# Editing a minibinder against a chorismate mutase

The binder covers a mostly helical surface of a Streptomyces chorismate mutase, where leucines and a methionine lie among charged and polar side chains. It meets this surface with its first two helices.

Target sequence: MPDPTTTNPTPSATPSPAADTTGARTPEAAELIGGARERIDALDERIIGLVQERMAVSAAVQRARMTSGGRRIHLSRENEILGHYREALGRPGTALAMTLLELSRGRA

Starting binder: DRRRRRRREFRRRLRRYYYRFRELVYDDDDDEFDGAVQIFFFILDDYGQGRARRRIARAFRRRDKLAILDIVLDLYRRAA

All structures are computed, and each change in binding is a model's judgment of the interface, not a measurement. Below, residues numbered 71 and higher are the target's, and lower numbers are the binder's. Each candidate is made from, and compared with, the best design so far, called the working design.

## Leucine in place of Ile39, methionine in place of Phe42

These edits make predicted binding much weaker. In the second helix, Ile39 packs against the target's Leu75, Asn79 and Leu82, and Phe42 against Leu82, Arg86 and Thr94. The replacements are hydrophobic too, yet the model cannot place the candidate reliably, so shape may matter here.

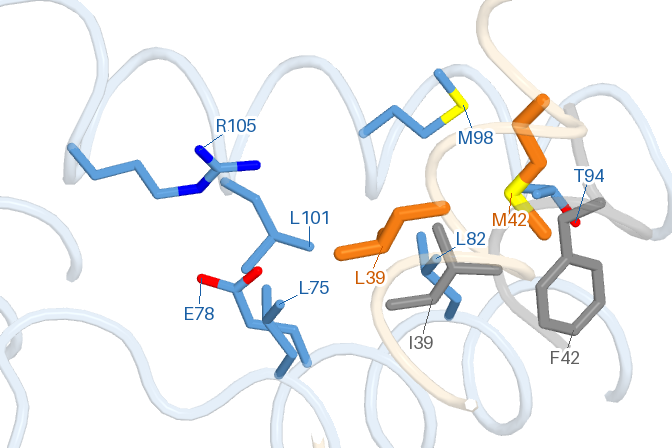
Leucine at 39 and methionine at 42 near the target's Leu75, Leu82 and Thr94, with old side chains gray, new ones orange and target residues blue. These views use one predicted model apiece and draw its polar contacts as dashes; the text goes by what most predictions agree on, which may be fewer bonds.

## Lysine in place of Leu24, isoleucine in place of Phe42

Predicted binding is weaker, and the pose is uncertain. Leu24, in the first helix, only grazes the target's Leu75. Lysine brings charge near that nonpolar side chain, while isoleucine removes the ring at 42. Either could be responsible.

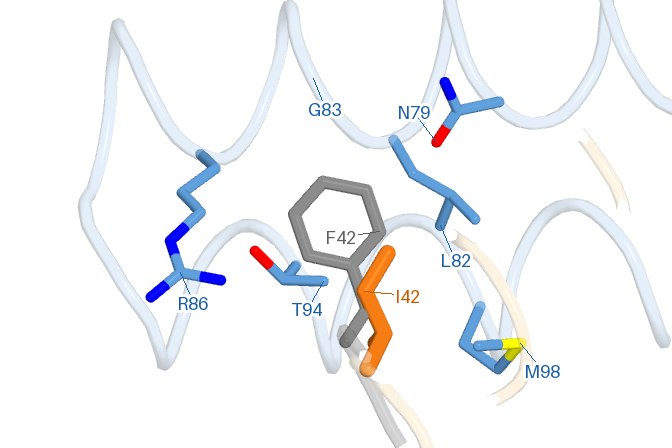
Isoleucine at 42 near the target's Leu82, Arg86 and Thr94.

## Valine in place of Glu32, methionine in place of Phe42

The candidate's predicted binding is far weaker, with no dependable pose. Glu32, in the second helix, hydrogen-bonds to the target's Ser76 and to the backbone of Leu75 and Ser76. Valine's side chain cannot make those bonds, though the loss of Phe42 may also contribute.

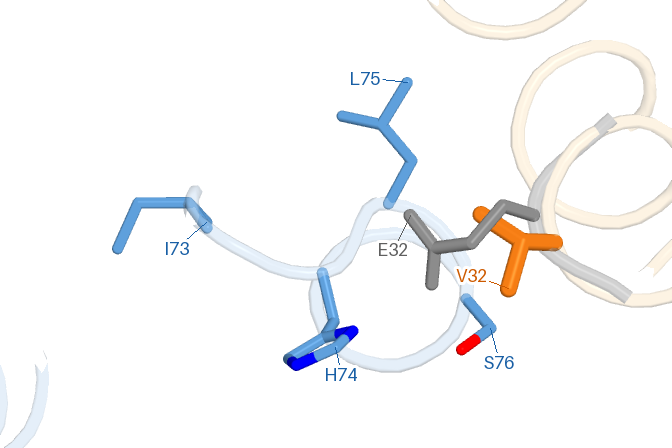
Valine at 32, overlaid on the earlier pose, beside the target's His74, Leu75 and Ser76.

## Phenylalanine in place of Asp45

This single edit gives weaker predicted binding and an unsettled pose. Asp45, in the second helix, lies just within reach of the target's Arg86 and Arg91. Even a loosely placed negative charge may suit those arginines better than a bulky neutral ring.

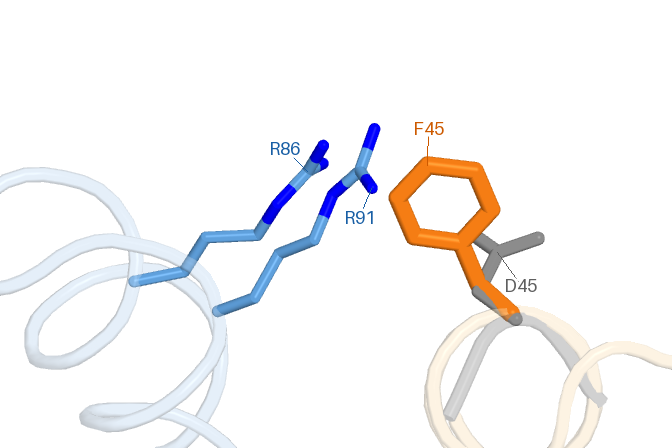
Phenylalanine at 45 near the target's Arg86 and Arg91.

## Valine in place of Arg16

Predicted binding becomes much stronger. Arg16, in the first helix, hydrogen-bonds to the backbone of the target's Leu101 and packs against Glu102 and Arg105, bringing two positive charges close together. Valine merely brushes Ile73 and Arg105.

Elsewhere, the binder's Tyr17 gains packing on Met98, Arg20 a hydrogen bond to the Ile73 backbone, and Glu23 a salt bridge with Arg71. Relieving repulsion and crowding probably lets the helix settle better. This candidate becomes the working design.

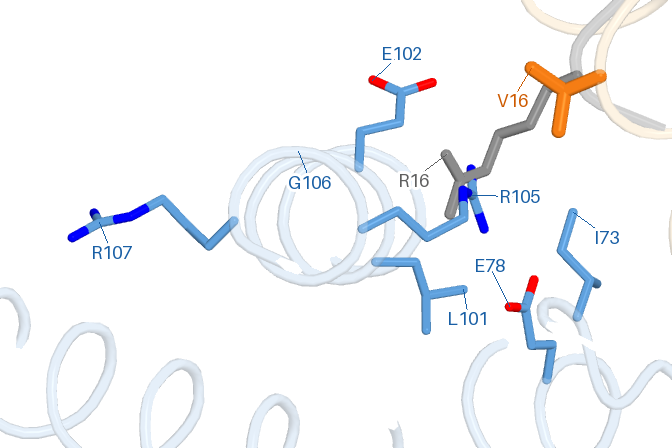
Valine at 16 near the target's Ile73, Glu102 and Arg105.

## Lysine in place of Arg13, phenylalanine in place of Tyr17

Together these leave predicted binding far weaker, without a trustworthy pose. In the first helix, Arg13 packs on the target's Met98 and forms a salt bridge with Glu102. Tyr17 packs on Leu75 and Met98 and hydrogen-bonds to Glu78 and Arg105. Both edits look conservative, but lysine lacks arginine's broad charged group and phenylalanine lacks the hydroxyl.

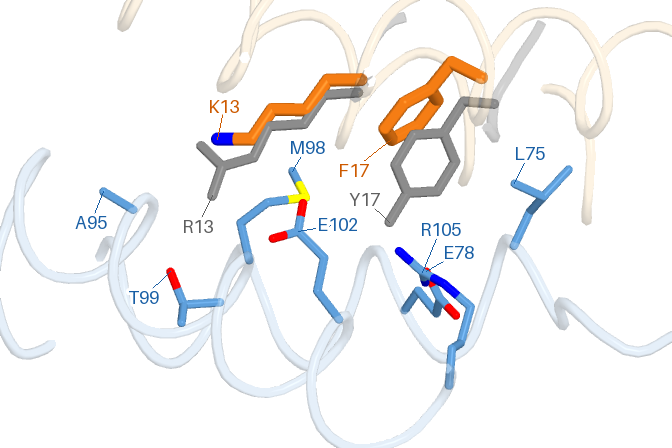
Lysine at 13 and phenylalanine at 17, overlaid on the earlier pose, near the target's Glu78, Met98 and Glu102.

## Tyrosine in place of Phe42, glutamate in place of Asp45

Here predicted binding is stronger. Tyrosine keeps the ring's packing on the target's Leu82, Arg86 and Thr94, though not on Gly83. Asp45 offers only a backbone hydrogen bond to Arg91, whereas the longer glutamate also packs on it and forms salt bridges with both Arg86 and Arg91. That reach is a plausible explanation, but neither edit is tested alone. Both enter the working design.

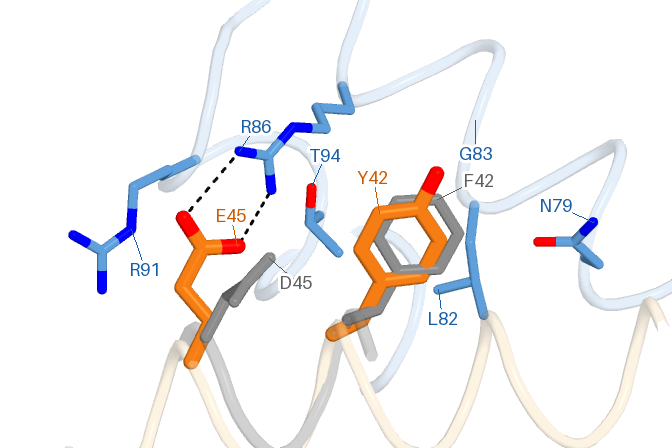
Tyrosine at 42 and glutamate at 45 beside the target's Leu82, Arg86 and Arg91.

## Glutamine in place of Tyr42, histidine in place of Glu45

Much weaker predicted binding follows, and the model finds no reliable arrangement. Glutamine removes the aromatic face from the target's Leu82, and histidine has no negative charge to offer Arg86 and Arg91.

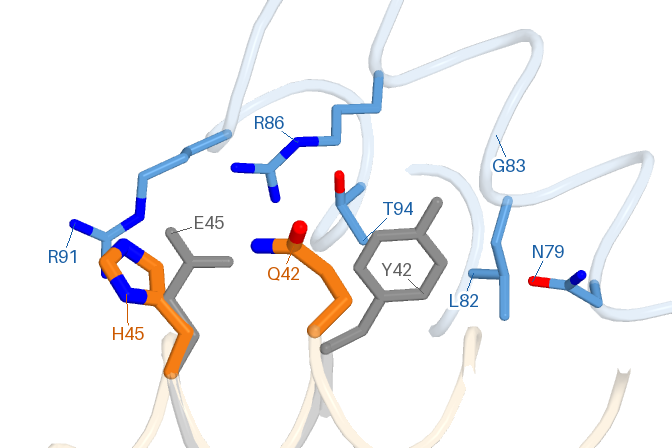
Glutamine at 42 and histidine at 45, overlaid on the earlier pose, near the target's Leu82, Arg86 and Arg91.

## Histidine in place of Arg12, glutamine in place of Ile39

This pair is predicted to bind far more weakly, and its placement is uncertain. Arg12, in the first helix, forms a salt bridge with the target's Glu102 that a shorter, mostly neutral histidine is unlikely to keep. Glutamine puts a polar amide where Ile39 packs between Leu75 and Leu82.

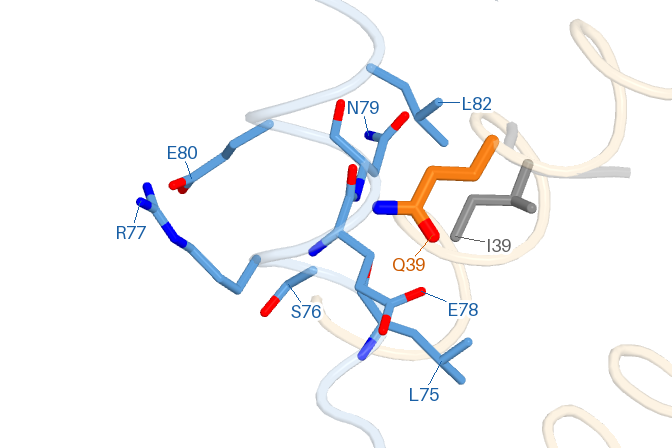
Glutamine at 39, overlaid on the earlier pose, near the target's Leu75, Asn79 and Leu82.

## Leucine in place of Arg12, isoleucine in place of Val16

Predicted binding is much weaker, again without a clear pose. Leucine cannot pair with the target's Glu102, while isoleucine adds one carbon where valine skims Ile73 and Arg105. The lost charge seems the likelier cause, though this candidate cannot separate the two.

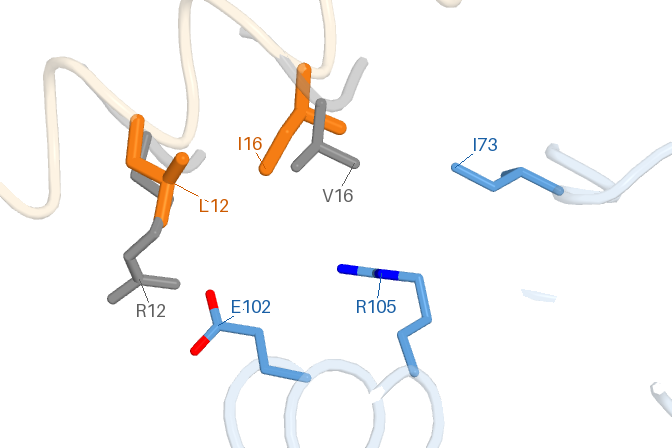
Leucine at 12 and isoleucine at 16, overlaid on the earlier pose, near the target's Ile73, Glu102 and Arg105.

## Glutamate in place of Tyr42, aspartate in place of Glu45

The result is far weaker predicted binding and no settled complex. More negative charge might seem to suit the target's arginines, but glutamate at 42 gives up the ring that packs on Leu82. Aspartate at 45 also shortens the reach toward Arg86 and Arg91.

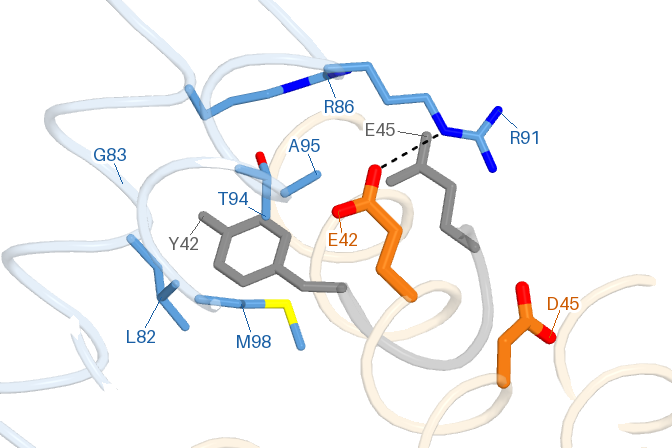
Glutamate at 42 and aspartate at 45 near the target's Leu82, Arg86 and Arg91.

## Leucine in place of Arg13, phenylalanine in place of Tyr42

With these edits, predicted binding is much weaker. Phenylalanine packs on the same target residues as tyrosine. Leucine, however, loses the salt bridge to Glu102 and hardly reaches Met98, and the binder's Tyr17 loses its own Met98 contact. This pattern suggests that position 13 is the problem.

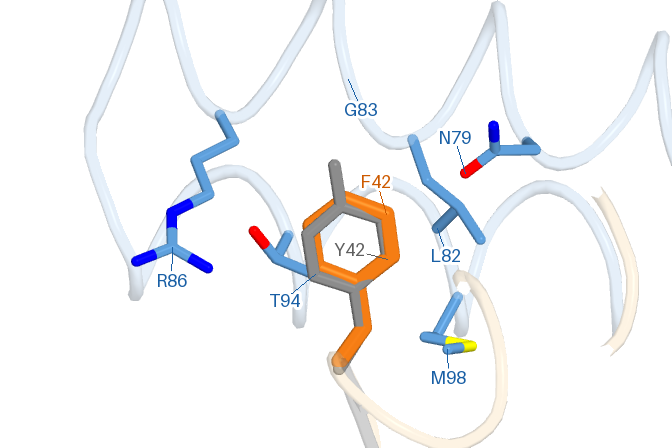
Phenylalanine at 42 beside the target's Leu82, Arg86 and Thr94.

## Tyrosine in place of Arg2, alanine in place of Arg20

Predicted binding comes out stronger. Position 2 makes no lasting target contact with either side chain. Arg20, in the first helix, hydrogen-bonds to the backbone of the target's Ile73 but sits near the like-charged Arg71. Alanine gives up that bond and the repulsion while still packing on Ile73 and Leu75.

The binder's Glu23 now packs on Arg71, Leu24 packs on Leu75, and Glu32 hydrogen-bonds to His74. A closer fit around alanine may explain the gain, although the edits are not separated. The working design takes both.

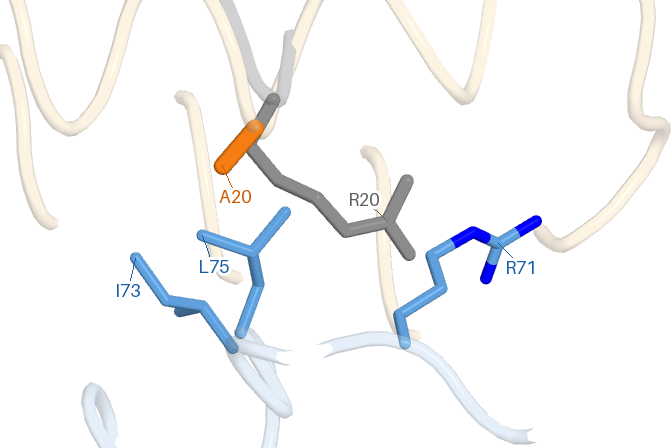
Alanine at 20 beside the target's Arg71, Ile73 and Leu75.

## Phenylalanine in place of Arg13, glutamine in place of Glu45

This candidate has far weaker predicted binding. Phenylalanine still packs on the target's Met98 but loses Glu102, and glutamine, lacking both salt bridges, only grazes Arg86. The binder's Glu23 also loses Arg71, and Tyr17 its bond to Arg105. New contacts, including a salt bridge from Asp46 to Arg86, apparently do not compensate.

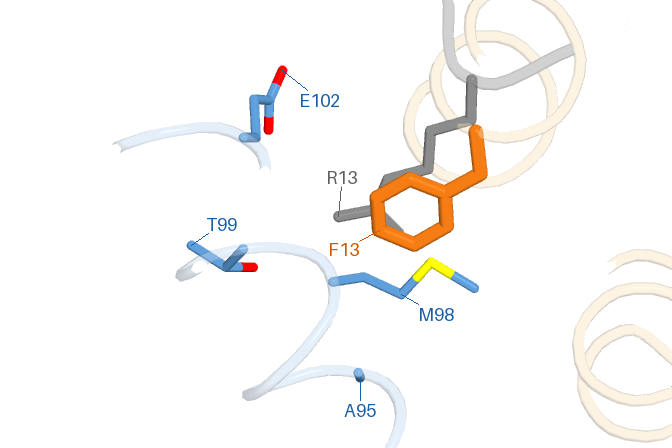
Phenylalanine at 13 near the target's Met98 and Glu102.

## Tyrosine in place of Arg12, phenylalanine in place of Ala20

Much weaker binding is predicted. Tyrosine trades the salt bridge with the target's Glu102 for packing on Arg107. Phenylalanine touches Ile73 and Leu75, as alanine does, but Glu23 no longer packs on Arg71, nor Leu24 on Leu75. The large ring may hold the helix away.

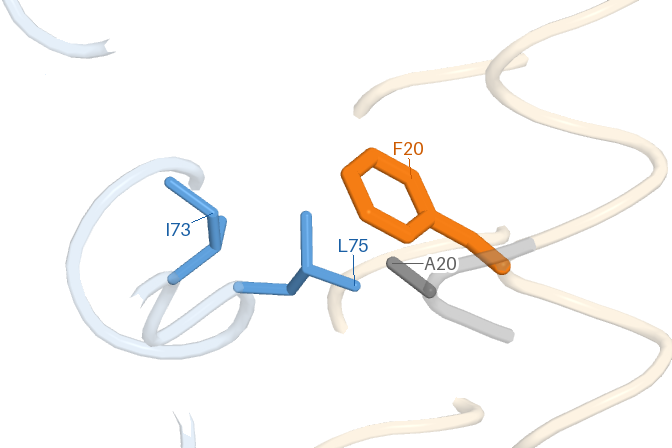
Phenylalanine at 20 beside the target's Ile73 and Leu75.

## Asparagine in place of Tyr42, tryptophan in place of Glu45

Predicted binding weakens. Asparagine hydrogen-bonds to the target's Arg86 and packs on Thr94 but loses Leu82. Tryptophan packs on Arg91 without either salt bridge. The binder's Asp46 now pairs with Arg91, which may soften the loss.

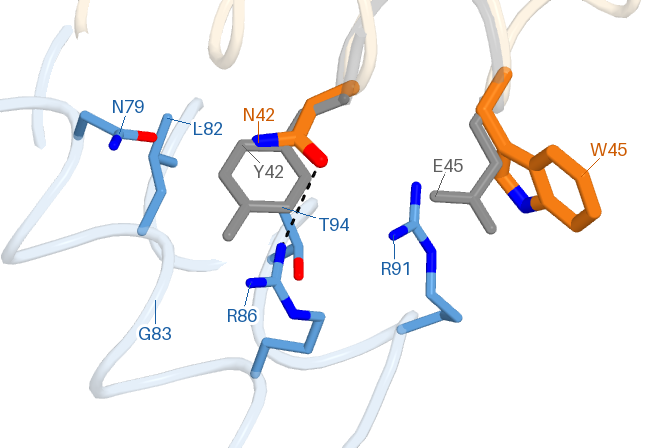
Asparagine at 42 and tryptophan at 45 near the target's Arg86, Arg91 and Thr94.

## Isoleucine in place of Val16, methionine in place of Phe21

Predicted binding is essentially unchanged, and the working design stays as it is. Both first-helix positions keep their glancing contacts, 16 with the target's Ile73 and Arg105, and 21 with Leu75. The binder's Asp29 gains a salt bridge with Arg71 to no evident benefit. Isoleucine's tolerance here suggests that its earlier pairing with leucine at 12 suffered from losing Arg12.

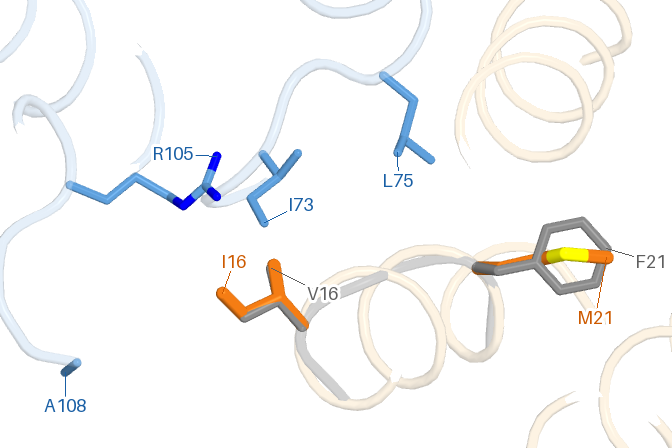
Isoleucine at 16 and methionine at 21 near the target's Ile73, Leu75 and Arg105.

## The resulting design

The best design carries tyrosine in place of Arg2, valine in place of Arg16, alanine in place of Arg20, tyrosine in place of Phe42 and glutamate in place of Asp45. Its predicted binding is much stronger than the starting binder's, and its interface is modelled with confidence.

Final binder: DYRRRRRREFRRRLRVYYYAFRELVYDDDDDEFDGAVQIFFYILEDYGQGRARRRIARAFRRRDKLAILDIVLDLYRRAA

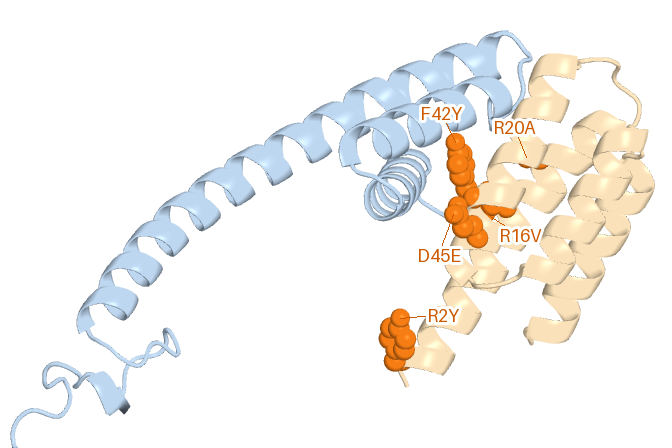
The whole final complex, with the target pale blue, the binder pale orange and the side chains that differ from the start as orange spheres.

## What this target wants from a binder

The predictions favor a nonpolar center. The binder's Tyr17, Ile39 and Ile43 together cover the target's Leu75, Leu82 and Met98, and an aromatic ring at 42 lies against Leu82, Arg86 and Thr94.

Around that center, they favor matched charges and hydrogen bonds: arginines at 12 and 13 for the target's Glu102, glutamate at 45 for Arg86 and Arg91, and Glu23 and Asp27 for Arg71. Glu32 bonds to His74 and Ser76, and Tyr17 to Glu78 and Arg105. Most positions were edited in pairs or left untested, so their individual roles are inferred.

Position 16 appears to suit valine or isoleucine, and position 20 something as small as alanine. The predictions argue against losing the ring at 42, neutralizing 12, 13 or 45, adding bulk at 20, and placing positive charge beside the target's Arg71 or, most clearly, Arg105.